# Minibinder substitutions against a DUF3795 domain-containing protein

The target is a DUF3795 domain-containing protein. Its binding site spans helices and loops and is rich in lysine, arginine and aromatic residues.

Target sequence: MGRIPDEAAPCGVFCGACPSYKKSCLGCGSDDRKQKRKSKWGCKIRKCCFEDKNLNLCIDCDEFPCALIEKLKNSYPGEARFKYRHEIYDNLKKIREIGVENWVEDQKNRFKCPKCNGPILWYKYKCKECGYEYSP

Starting binder, 69 residues: QLRRIYRRVRRNLARGYPGEEEEEEELDEFERAEAAAVVELLAAGKVDYDNLTWQDLIYVIRFLRKQLN

This is the structural model for those sequences.
């Protein structure tokens, strides 16, 4: 396990609801180099937080919210498929309040289908198993 | 119109991240969906090219390079 849970990202994204989680990507918090997705290692936000500043979360940075974080948070306003980016400030504030482990548990429950217990994923926000539409 | 989008996104990558080289890597399912969505929005004139994140630029370049080859 890396510096934060696998499902958490330093930018405040919940990777556990990503369609690629545990397929090509093991989560932003993971340091496992065996994953297929290589773009994670080049992410400017992850590199800055984990490597350049040696921090666990961007909200712990004196420059927060920096230009990189603001660009991510404000990308494609009004586009529901990018809502996972738009909520990162709320996510980071909640992580500060209850801790990252509790937050990950809350997010796992949030993205669990109430009808069939299957996964609800980013982008479509629809249960992959039964088609239940999650309203984020 | 796709070739114009491709050229403009490459220009923005070079301007914003000088010396940055995109790798020849396959996009996964999520990355392809993201790139397709961004291309759709750019083609519709709904997004400012200057507001694309580094990841968006990389994903779109990889996506369109495959489409245009």
């Amino acid at each position: 396990m890396g510096r934060i849970p696998d499902e958490a990202a330093p930018c405040g994204v919940f990777c556990g609801a990503c369609p690629s989680y545990k397929k090509s990507c093991l989560g932003c918090g993971s340091d496992d180099r065996k994953q297929k997705r290589k773009s994670k290692w080049g992410c400017k936000i992850r590199k800055c937080c984990f490597e350049d500043k040696n921090l666990n979360l961007c909200i712990d940075c004196d420059e927060f919210p920096c230009a990189l974080i603001e660009k991510l948070k404000n990308s494609y306003p009004g586009e529901a498929r990018f809502k996972y980016r738009h909520e990162i400030y709320d996510n980071l504030k909640k992580i500060r309040e209850i801790g990252v482990e509790n937050w990950v548990e809350d997010q796992k429950n949030r993205f669990k289908c109430p009808k069939c217990n299957g996964p609800i994923l980013w982008y479509k926000y629809k249960c992959k198993e039964c088609g239940y539409e999650y309203s984020p | 119109q796709l070739r114009r989008i491709y050229r403009r996104v490459r220009r923005n990558l070079a301007r914003g991240y000088p010396g940055e080289e995109e790798e020849e890597e396959e996009l996964d399912e999520f990355e392809r969906a993201e790139a397709a969505a961004v291309v759709e929005l750019l083609a519709a004139g709904k997004v400012d090219y200057d507001n694309l994140t580094w990841q968006d630029l990389i994903y779109v370049i990889r996506f369109l390079r495959k489409q245009l080859n």

One stretch of the target site runs from Arg37 to Lys44 and meets a binder loop and the starts of binder helices 2 and 3. Target Tyr76, Phe82, Tyr84, Arg85 and Tyr123 lie along binder helix 2, and the following binder loop passes target Lys71. Every structure and effect described here comes from computation, not from measurement.

Each mutant is compared with its parent, the best design at that point. Substitutions always refer to the binder.

## Glu34Trp

Glu34Trp leaves the binder's predicted hold on the target far looser. In the parent, this helix 2 glutamate forms a salt bridge with target Arg85, hydrogen-bonds to target Tyr84 and rests against target Phe82 and Tyr123. The mutant cannot be placed reliably, plausibly because a bulky, neutral ring cannot satisfy those polar partners.

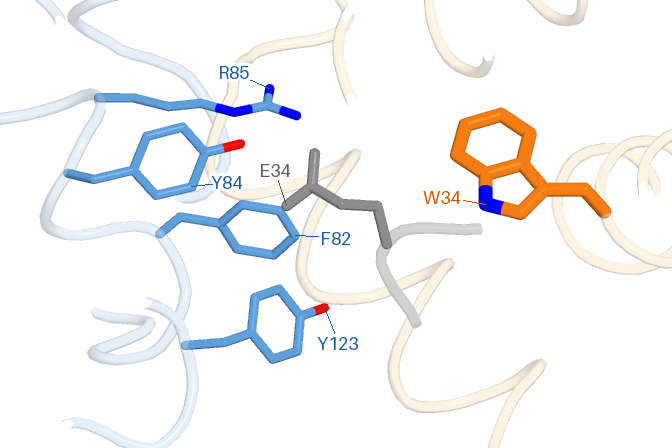
Glu34Trp overlaid on the parent's pose, with the old side chain gray, the new one orange, and target Phe82, Tyr84, Arg85 and Tyr123 blue. Each close-up shows one of several predicted models, with close polar atoms joined by dashes; the text follows the consensus of the predictions, so the two can differ.

## Asp56Val

Asp56Val is predicted to make the binder less sticky toward the target. The helix 3 aspartate hydrogen-bonds to target Tyr76 and pairs with target Arg85, whereas valine can do neither and only grazes the tyrosine. Contacts also shift elsewhere, but the missing carboxylate is the likeliest cause.

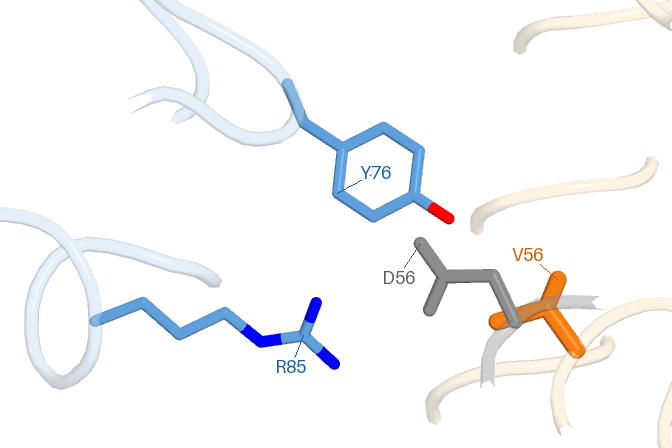
Asp56Val with target Tyr76 and Arg85.

## Trp54Tyr/Tyr59Asn

Trp54Tyr/Tyr59Asn strengthens the modelled association, and this mutant becomes the parent. In binder helix 3, Trp54 lies against target Gly42, Cys43 and Lys44, while the smaller tyrosine keeps only Lys44. Binder Tyr59 skims target Arg37 and Ser39, and its replacement makes no lasting contact. The salt bridge from binder Glu40 to target Arg81 also disappears. These contacts do not explain the gain, and neither substitution can be credited alone.

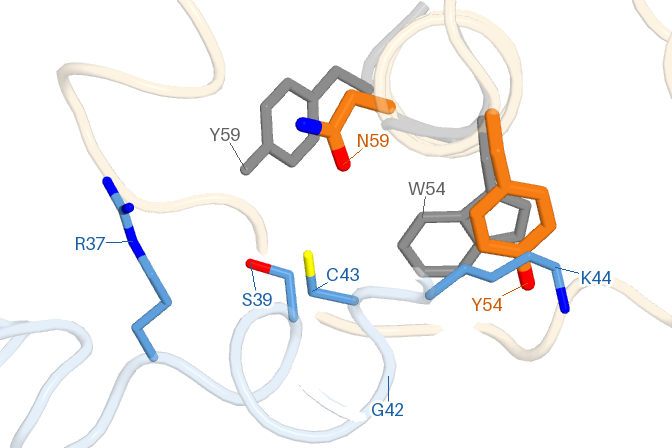
Trp54Tyr/Tyr59Asn with target Arg37, Ser39, Gly42, Cys43 and Lys44.

## Ala33Trp/Asp56Glu

Ala33Trp/Asp56Glu leaves the computed hold about as it was, so the parent stays. In helix 2, tryptophan keeps alanine's backbone hydrogen bond to target Tyr123 and adds packing against target Pro19, Tyr123 and Lys124. Binder Glu56 reproduces the aspartate's bonds to target Tyr76 and Arg85. The added surface brings no net benefit, although the substitutions could be offsetting each other.

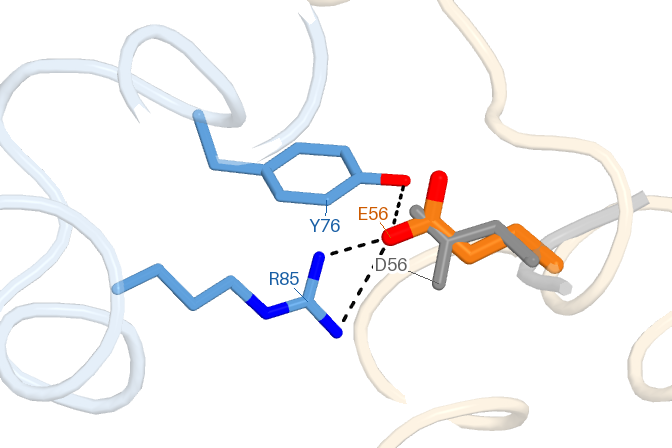
Asp56Glu with target Tyr76 and Arg85.

## Ala33Ile/Leu41Val

Ala33Ile/Leu41Val renders the binder less sticky in the prediction. Both helix 2 positions give something up: Ile33 lacks the backbone hydrogen bond to target Tyr123, and the shorter Val41 still reaches target Glu79 but no longer Tyr76. Either loss may matter, and new contacts with target Arg81 and Phe82 apparently do not compensate.

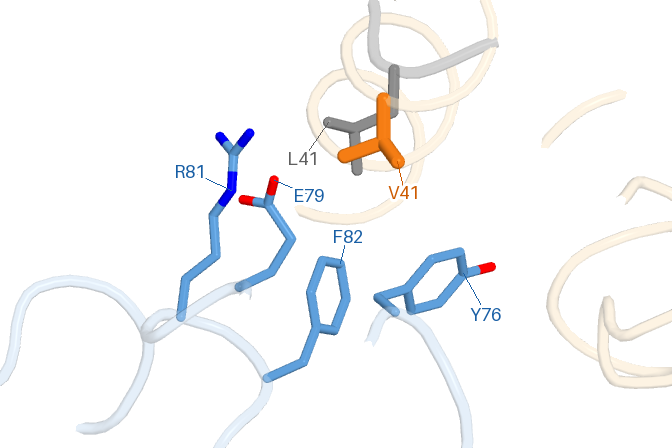
Leu41Val with target Tyr76, Glu79, Arg81 and Phe82.

## Leu52Asp

Leu52Asp greatly weakens the predicted association. Both leucine and aspartate at this loop position only brush target Lys71 and Tyr76, so direct contacts do not account for the drop. One possibility is that leucine supports the loop's shape in a way that a small, charged residue cannot.

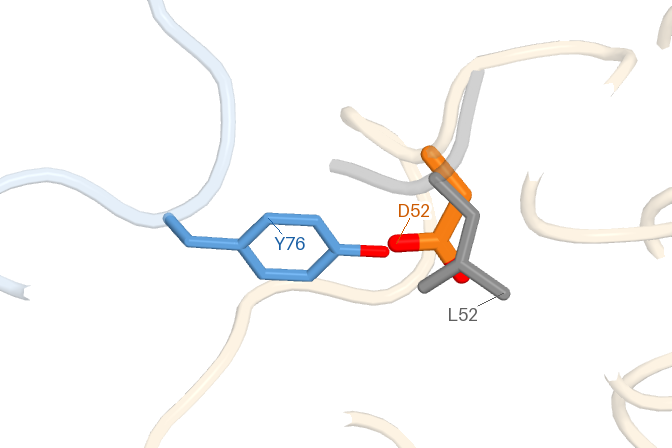
Leu52Asp with target Tyr76.

## Asp50Leu/Leu52Pro

Asp50Leu/Leu52Pro loosens the modelled hold. Binder position 50 trades a backbone hydrogen bond to target Lys71 for one with target Tyr76, and both new loop residues lean on that tyrosine. Elsewhere, binder Asp28 loses its hydrogen bonds to target Ser20 and Ser24, and binder Tyr17 leaves target Lys44. The local packing may come at the price of a poorer overall fit.

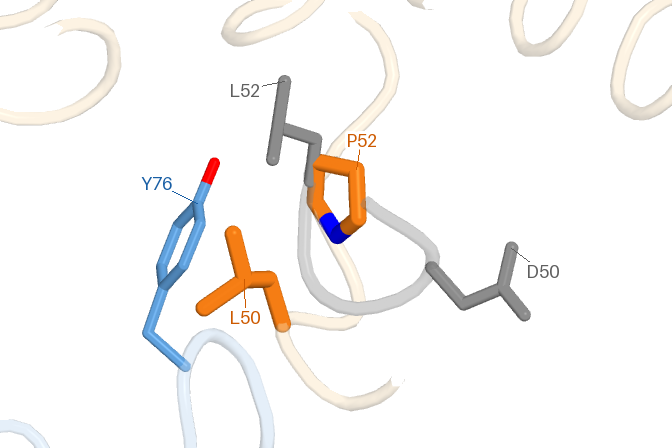
Asp50Leu/Leu52Pro with target Tyr76, the parent overlaid on the mutant's pose.

## Asp28Tyr/Gln55Phe

Asp28Tyr/Gln55Phe is expected to make the binder less sticky. From its loop, binder Asp28 hydrogen-bonds to target Ser20 and Ser24 and pairs with target Arg37. Tyrosine offers only packing, against target Ser24 and Lys36. In binder helix 3, Phe55 settles onto target Ser39 and Cys43, which glutamine hardly reaches. Packing seems a poor exchange for the polar network, though neither substitution is tested alone.

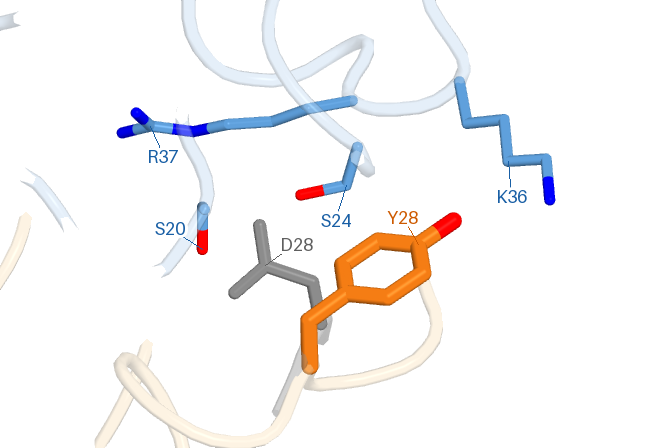
Asp28Tyr with target Ser20, Ser24, Lys36 and Arg37.

## Glu20Gln

Glu20Gln does not appreciably alter the predicted association and is not kept. This loop residue's salt bridge to target Lys44 becomes a hydrogen bond, suggesting that a neutral polar partner is enough here.

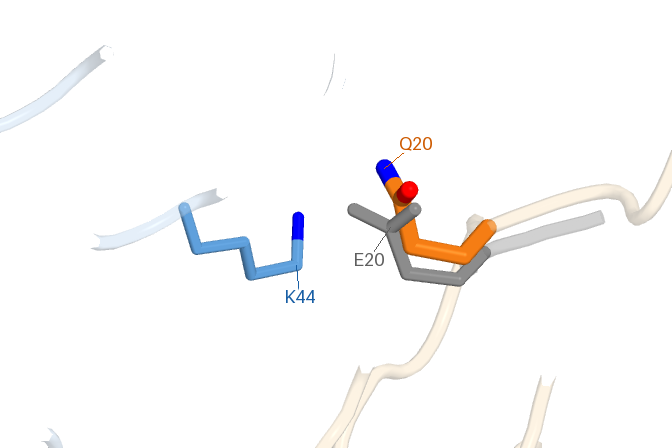
Glu20Gln with target Lys44.

## Asp28Lys

Asp28Lys leaves the computed hold much looser. Lysine still touches target Ser24, but the hydrogen bonds to target Ser20 and Ser24 and the salt bridge to target Arg37 are gone. As with tyrosine here, losing that network is a likely cost, and a positive charge near the arginine may add repulsion.

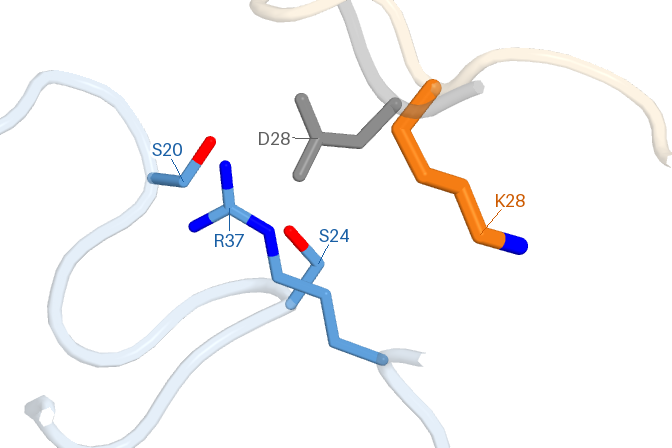
Asp28Lys with target Ser20, Ser24 and Arg37.

## Glu34Val

Glu34Val makes the binder far less sticky in the prediction. No dependable bound arrangement emerges, and valine has no means of replacing the bonds to target Tyr84 and Arg85. Since small and large hydrophobic residues both fare badly, loss of the carboxylate is a better explanation than bulk alone.

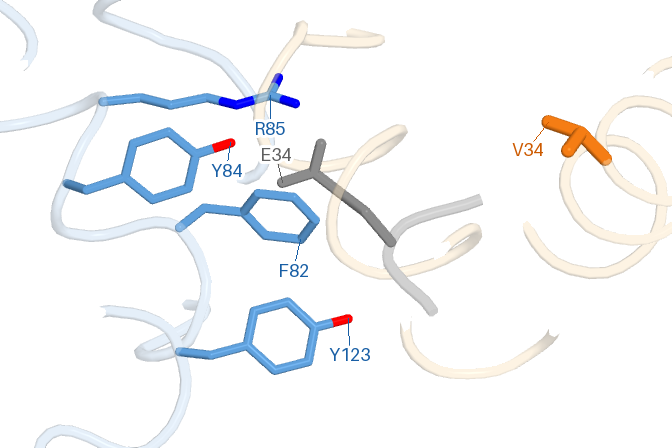
Glu34Val overlaid on the parent's pose, with target Phe82, Tyr84, Arg85 and Tyr123.

## Asn51Asp/Asp56Glu

Asn51Asp/Asp56Glu sharply weakens the modelled association. Binder Glu56 again keeps the bonds to target Tyr76 and Arg85. Binder loop residue 51 goes from glancing contact with target Lys71 and Ser75 to Lys71 alone, and binder Thr53 comes away from target Lys71 and Leu72. These modest changes hardly explain so large a drop. The earlier tolerance of Asp56Glu casts suspicion on Asn51Asp, but Ala33Trp could have masked a cost there.

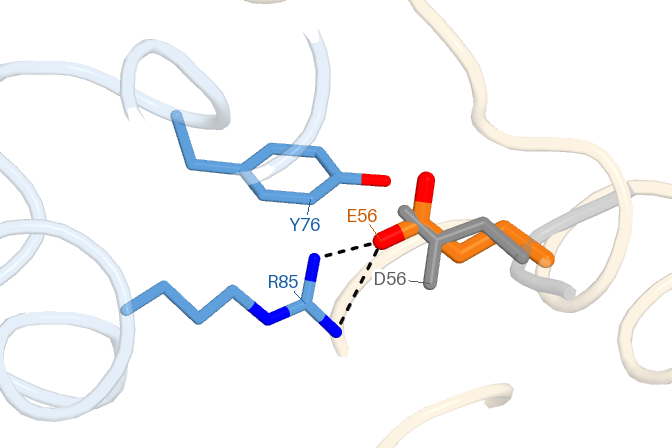
Asp56Glu with target Tyr76 and Arg85.

## Tyr17Gln/Val47Trp

Tyr17Gln/Val47Trp leaves the predicted hold essentially unchanged, and the parent stays. Both positions lie in binder loops. Gln17 largely gives up the tyrosine's contact with target Lys44, while Trp47 extends valine's contact with target Tyr76 to the neighbouring Ser75 and Pro77. The effects may cancel, or both may be small.

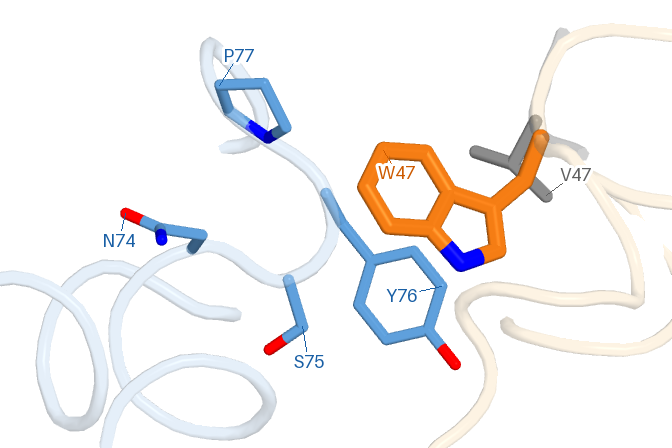
Val47Trp with target Asn74, Ser75, Tyr76 and Pro77.

## Tyr54Lys/Asp56Ala

Tyr54Lys/Asp56Ala is predicted to render the binder far less sticky. In binder helix 3, Lys54 loses the tyrosine's packing against target Lys44, a like charge that may repel it. Ala56 can neither hydrogen-bond to target Tyr76 nor pair with target Arg85. Binder Tyr17 and Glu20 also let go of target Lys44. The drop is consistent with the need for an acid suggested by Asp56Val, though each substitution's share is unknown.

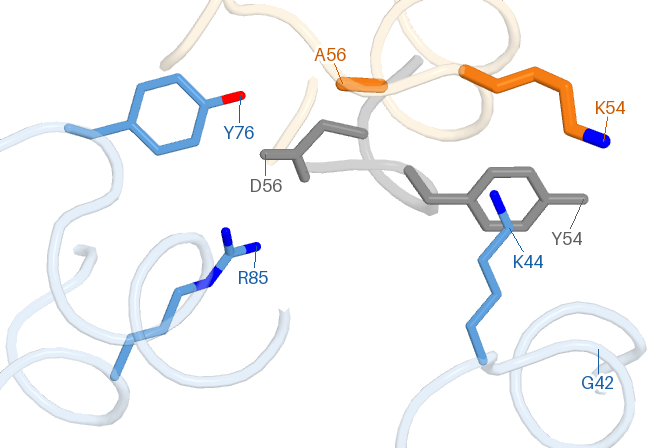
Tyr54Lys/Asp56Ala with target Gly42, Lys44, Tyr76 and Arg85.

## Phe30His

Phe30His makes little difference to the computed association and is not carried forward. The helix 2 phenylalanine sits against target Cys18, Pro19, Trp122 and Tyr123, whereas histidine meets target Pro19 and Ser20. The broader hydrophobic contact appears dispensable, at least with another ring in its place.

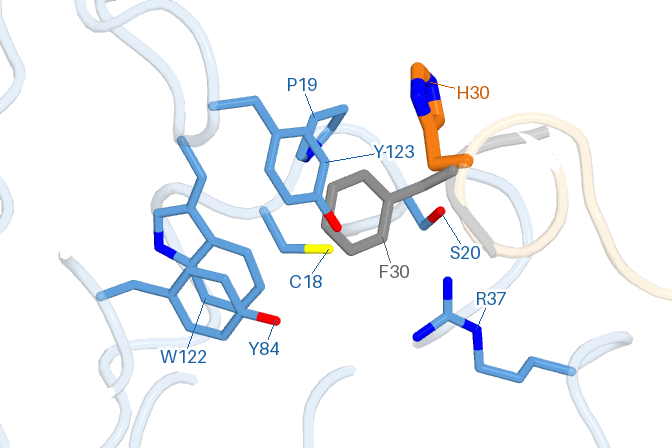
Phe30His with target Cys18, Pro19, Ser20, Arg37, Tyr84, Trp122 and Tyr123.

## Val47Thr

Val47Thr leaves the modelled hold much as it was and is not kept. Threonine has nearly the shape of valine and rests on target Tyr76 just as valine does. With tryptophan also tolerated in a double mutant, this loop position seems permissive.

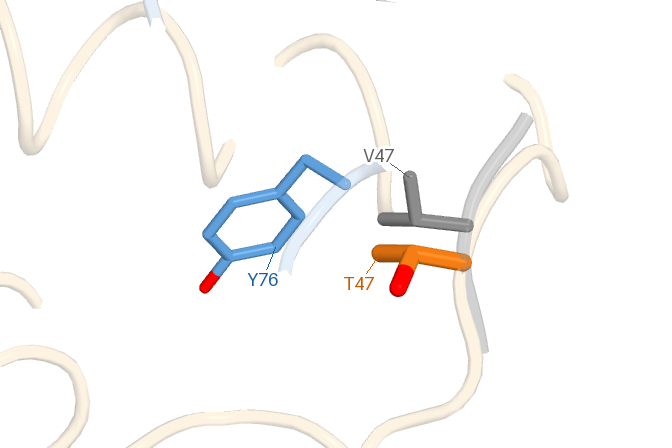
Val47Thr with target Tyr76.

## Ala33Glu

Ala33Glu is predicted to make the binder stickier, and this mutant becomes the parent. Alanine offers only a backbone hydrogen bond to target Tyr123. Glutamate instead extends from helix 2, lies against that tyrosine and forms a salt bridge with target Lys124. The charge pair probably explains the gain, since neither tryptophan nor isoleucine here gives a better design, although each comes with a second substitution.

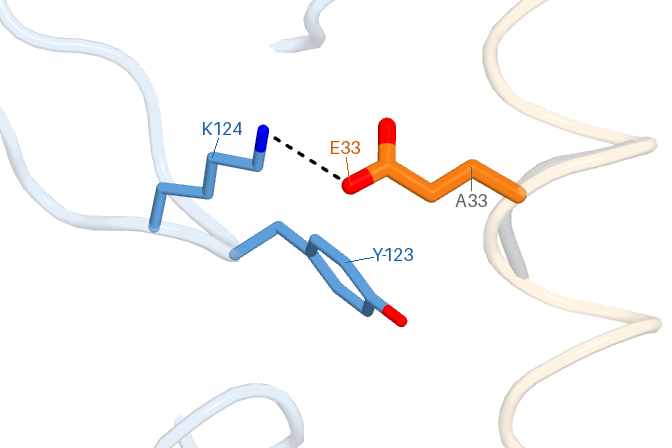
Ala33Glu with target Tyr123 and Lys124.

## Asp56Leu

Asp56Leu severely weakens the predicted association. Leucine is close to aspartate in shape but lacks the carboxylate that engages target Tyr76 and Arg85, and the mutant's placement on the target is uncertain. Alongside the valine, alanine and glutamate mutants, this points to the acidic group as the feature that matters.

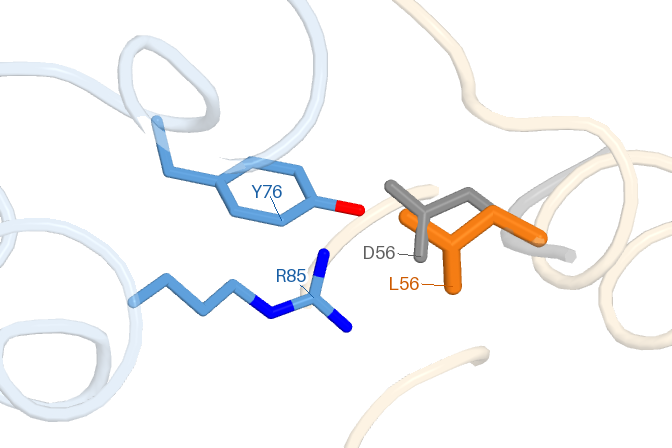
Asp56Leu with target Tyr76 and Arg85.

## Thr53Phe

Thr53Phe leaves the computed hold about the same, so the parent stays. The loop threonine touches target Lys71 and Leu72, and phenylalanine additionally reaches target Ile45 and Leu68. Meanwhile binder Glu34 loses its packing against target Tyr123, which may offset any benefit from the larger hydrophobic contact.

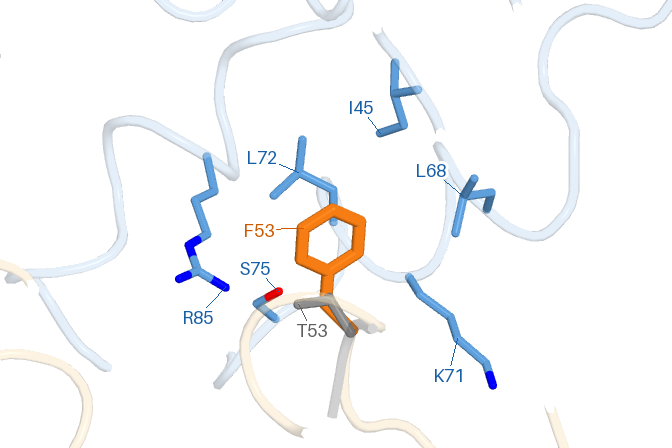
Thr53Phe with target Ile45, Leu68, Lys71, Leu72, Ser75 and Arg85.

## The resulting design

The best design carries Ala33Glu/Trp54Tyr/Tyr59Asn. It is predicted to hold the target far better than the starting binder does, and its interface is modelled with confidence.

Final binder: QLRRIYRRVRRNLARGYPGEEEEEEELDEFEREEAAAVVELLAAGKVDYDNLTYQDLINVIRFLRKQLN

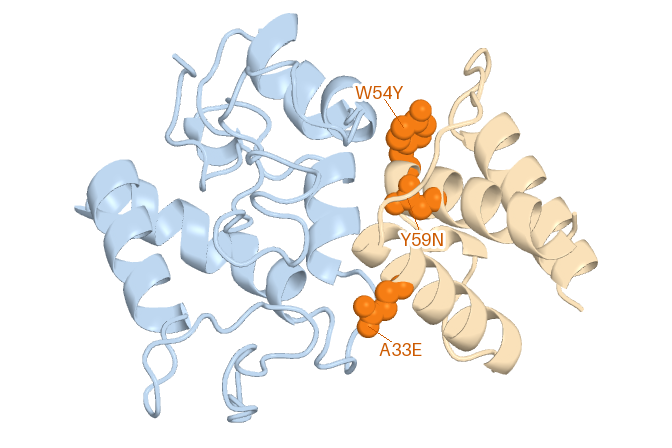
The final complex, with the target pale blue, the binder pale orange and the side chains of Ala33Glu/Trp54Tyr/Tyr59Asn as orange spheres.

## What this target wants from a binder

Above all, the predictions favor acidic side chains placed against the target's basic residues. Binder Glu34 and Asp56 share target Arg85 and hydrogen-bond to target Tyr84 and Tyr76, respectively. Binder Asp28 ties together target Ser20, Ser24 and Arg37, and a glutamate at binder position 33 adds a salt bridge to target Lys124. Hydrophobic residues at 34 or 56 and a positive charge at 28 are best avoided.

The predictions also favor binder Tyr54 and Asn59 as a pair, and leucine at 52. Extra acid does not help everywhere: both mutants that put aspartate at 51 or 52 fare much worse, so that stretch of loop is safest left alone. Binder positions 20, 30, 47 and 53 leave more freedom, accepting glutamine, histidine, threonine and phenylalanine, respectively. Adding aromatic bulk at 33, 47, 53 or 55 increases packing but yields no predicted gain in the mutants tried, so matching the target's charges and hydrogen bonds comes first.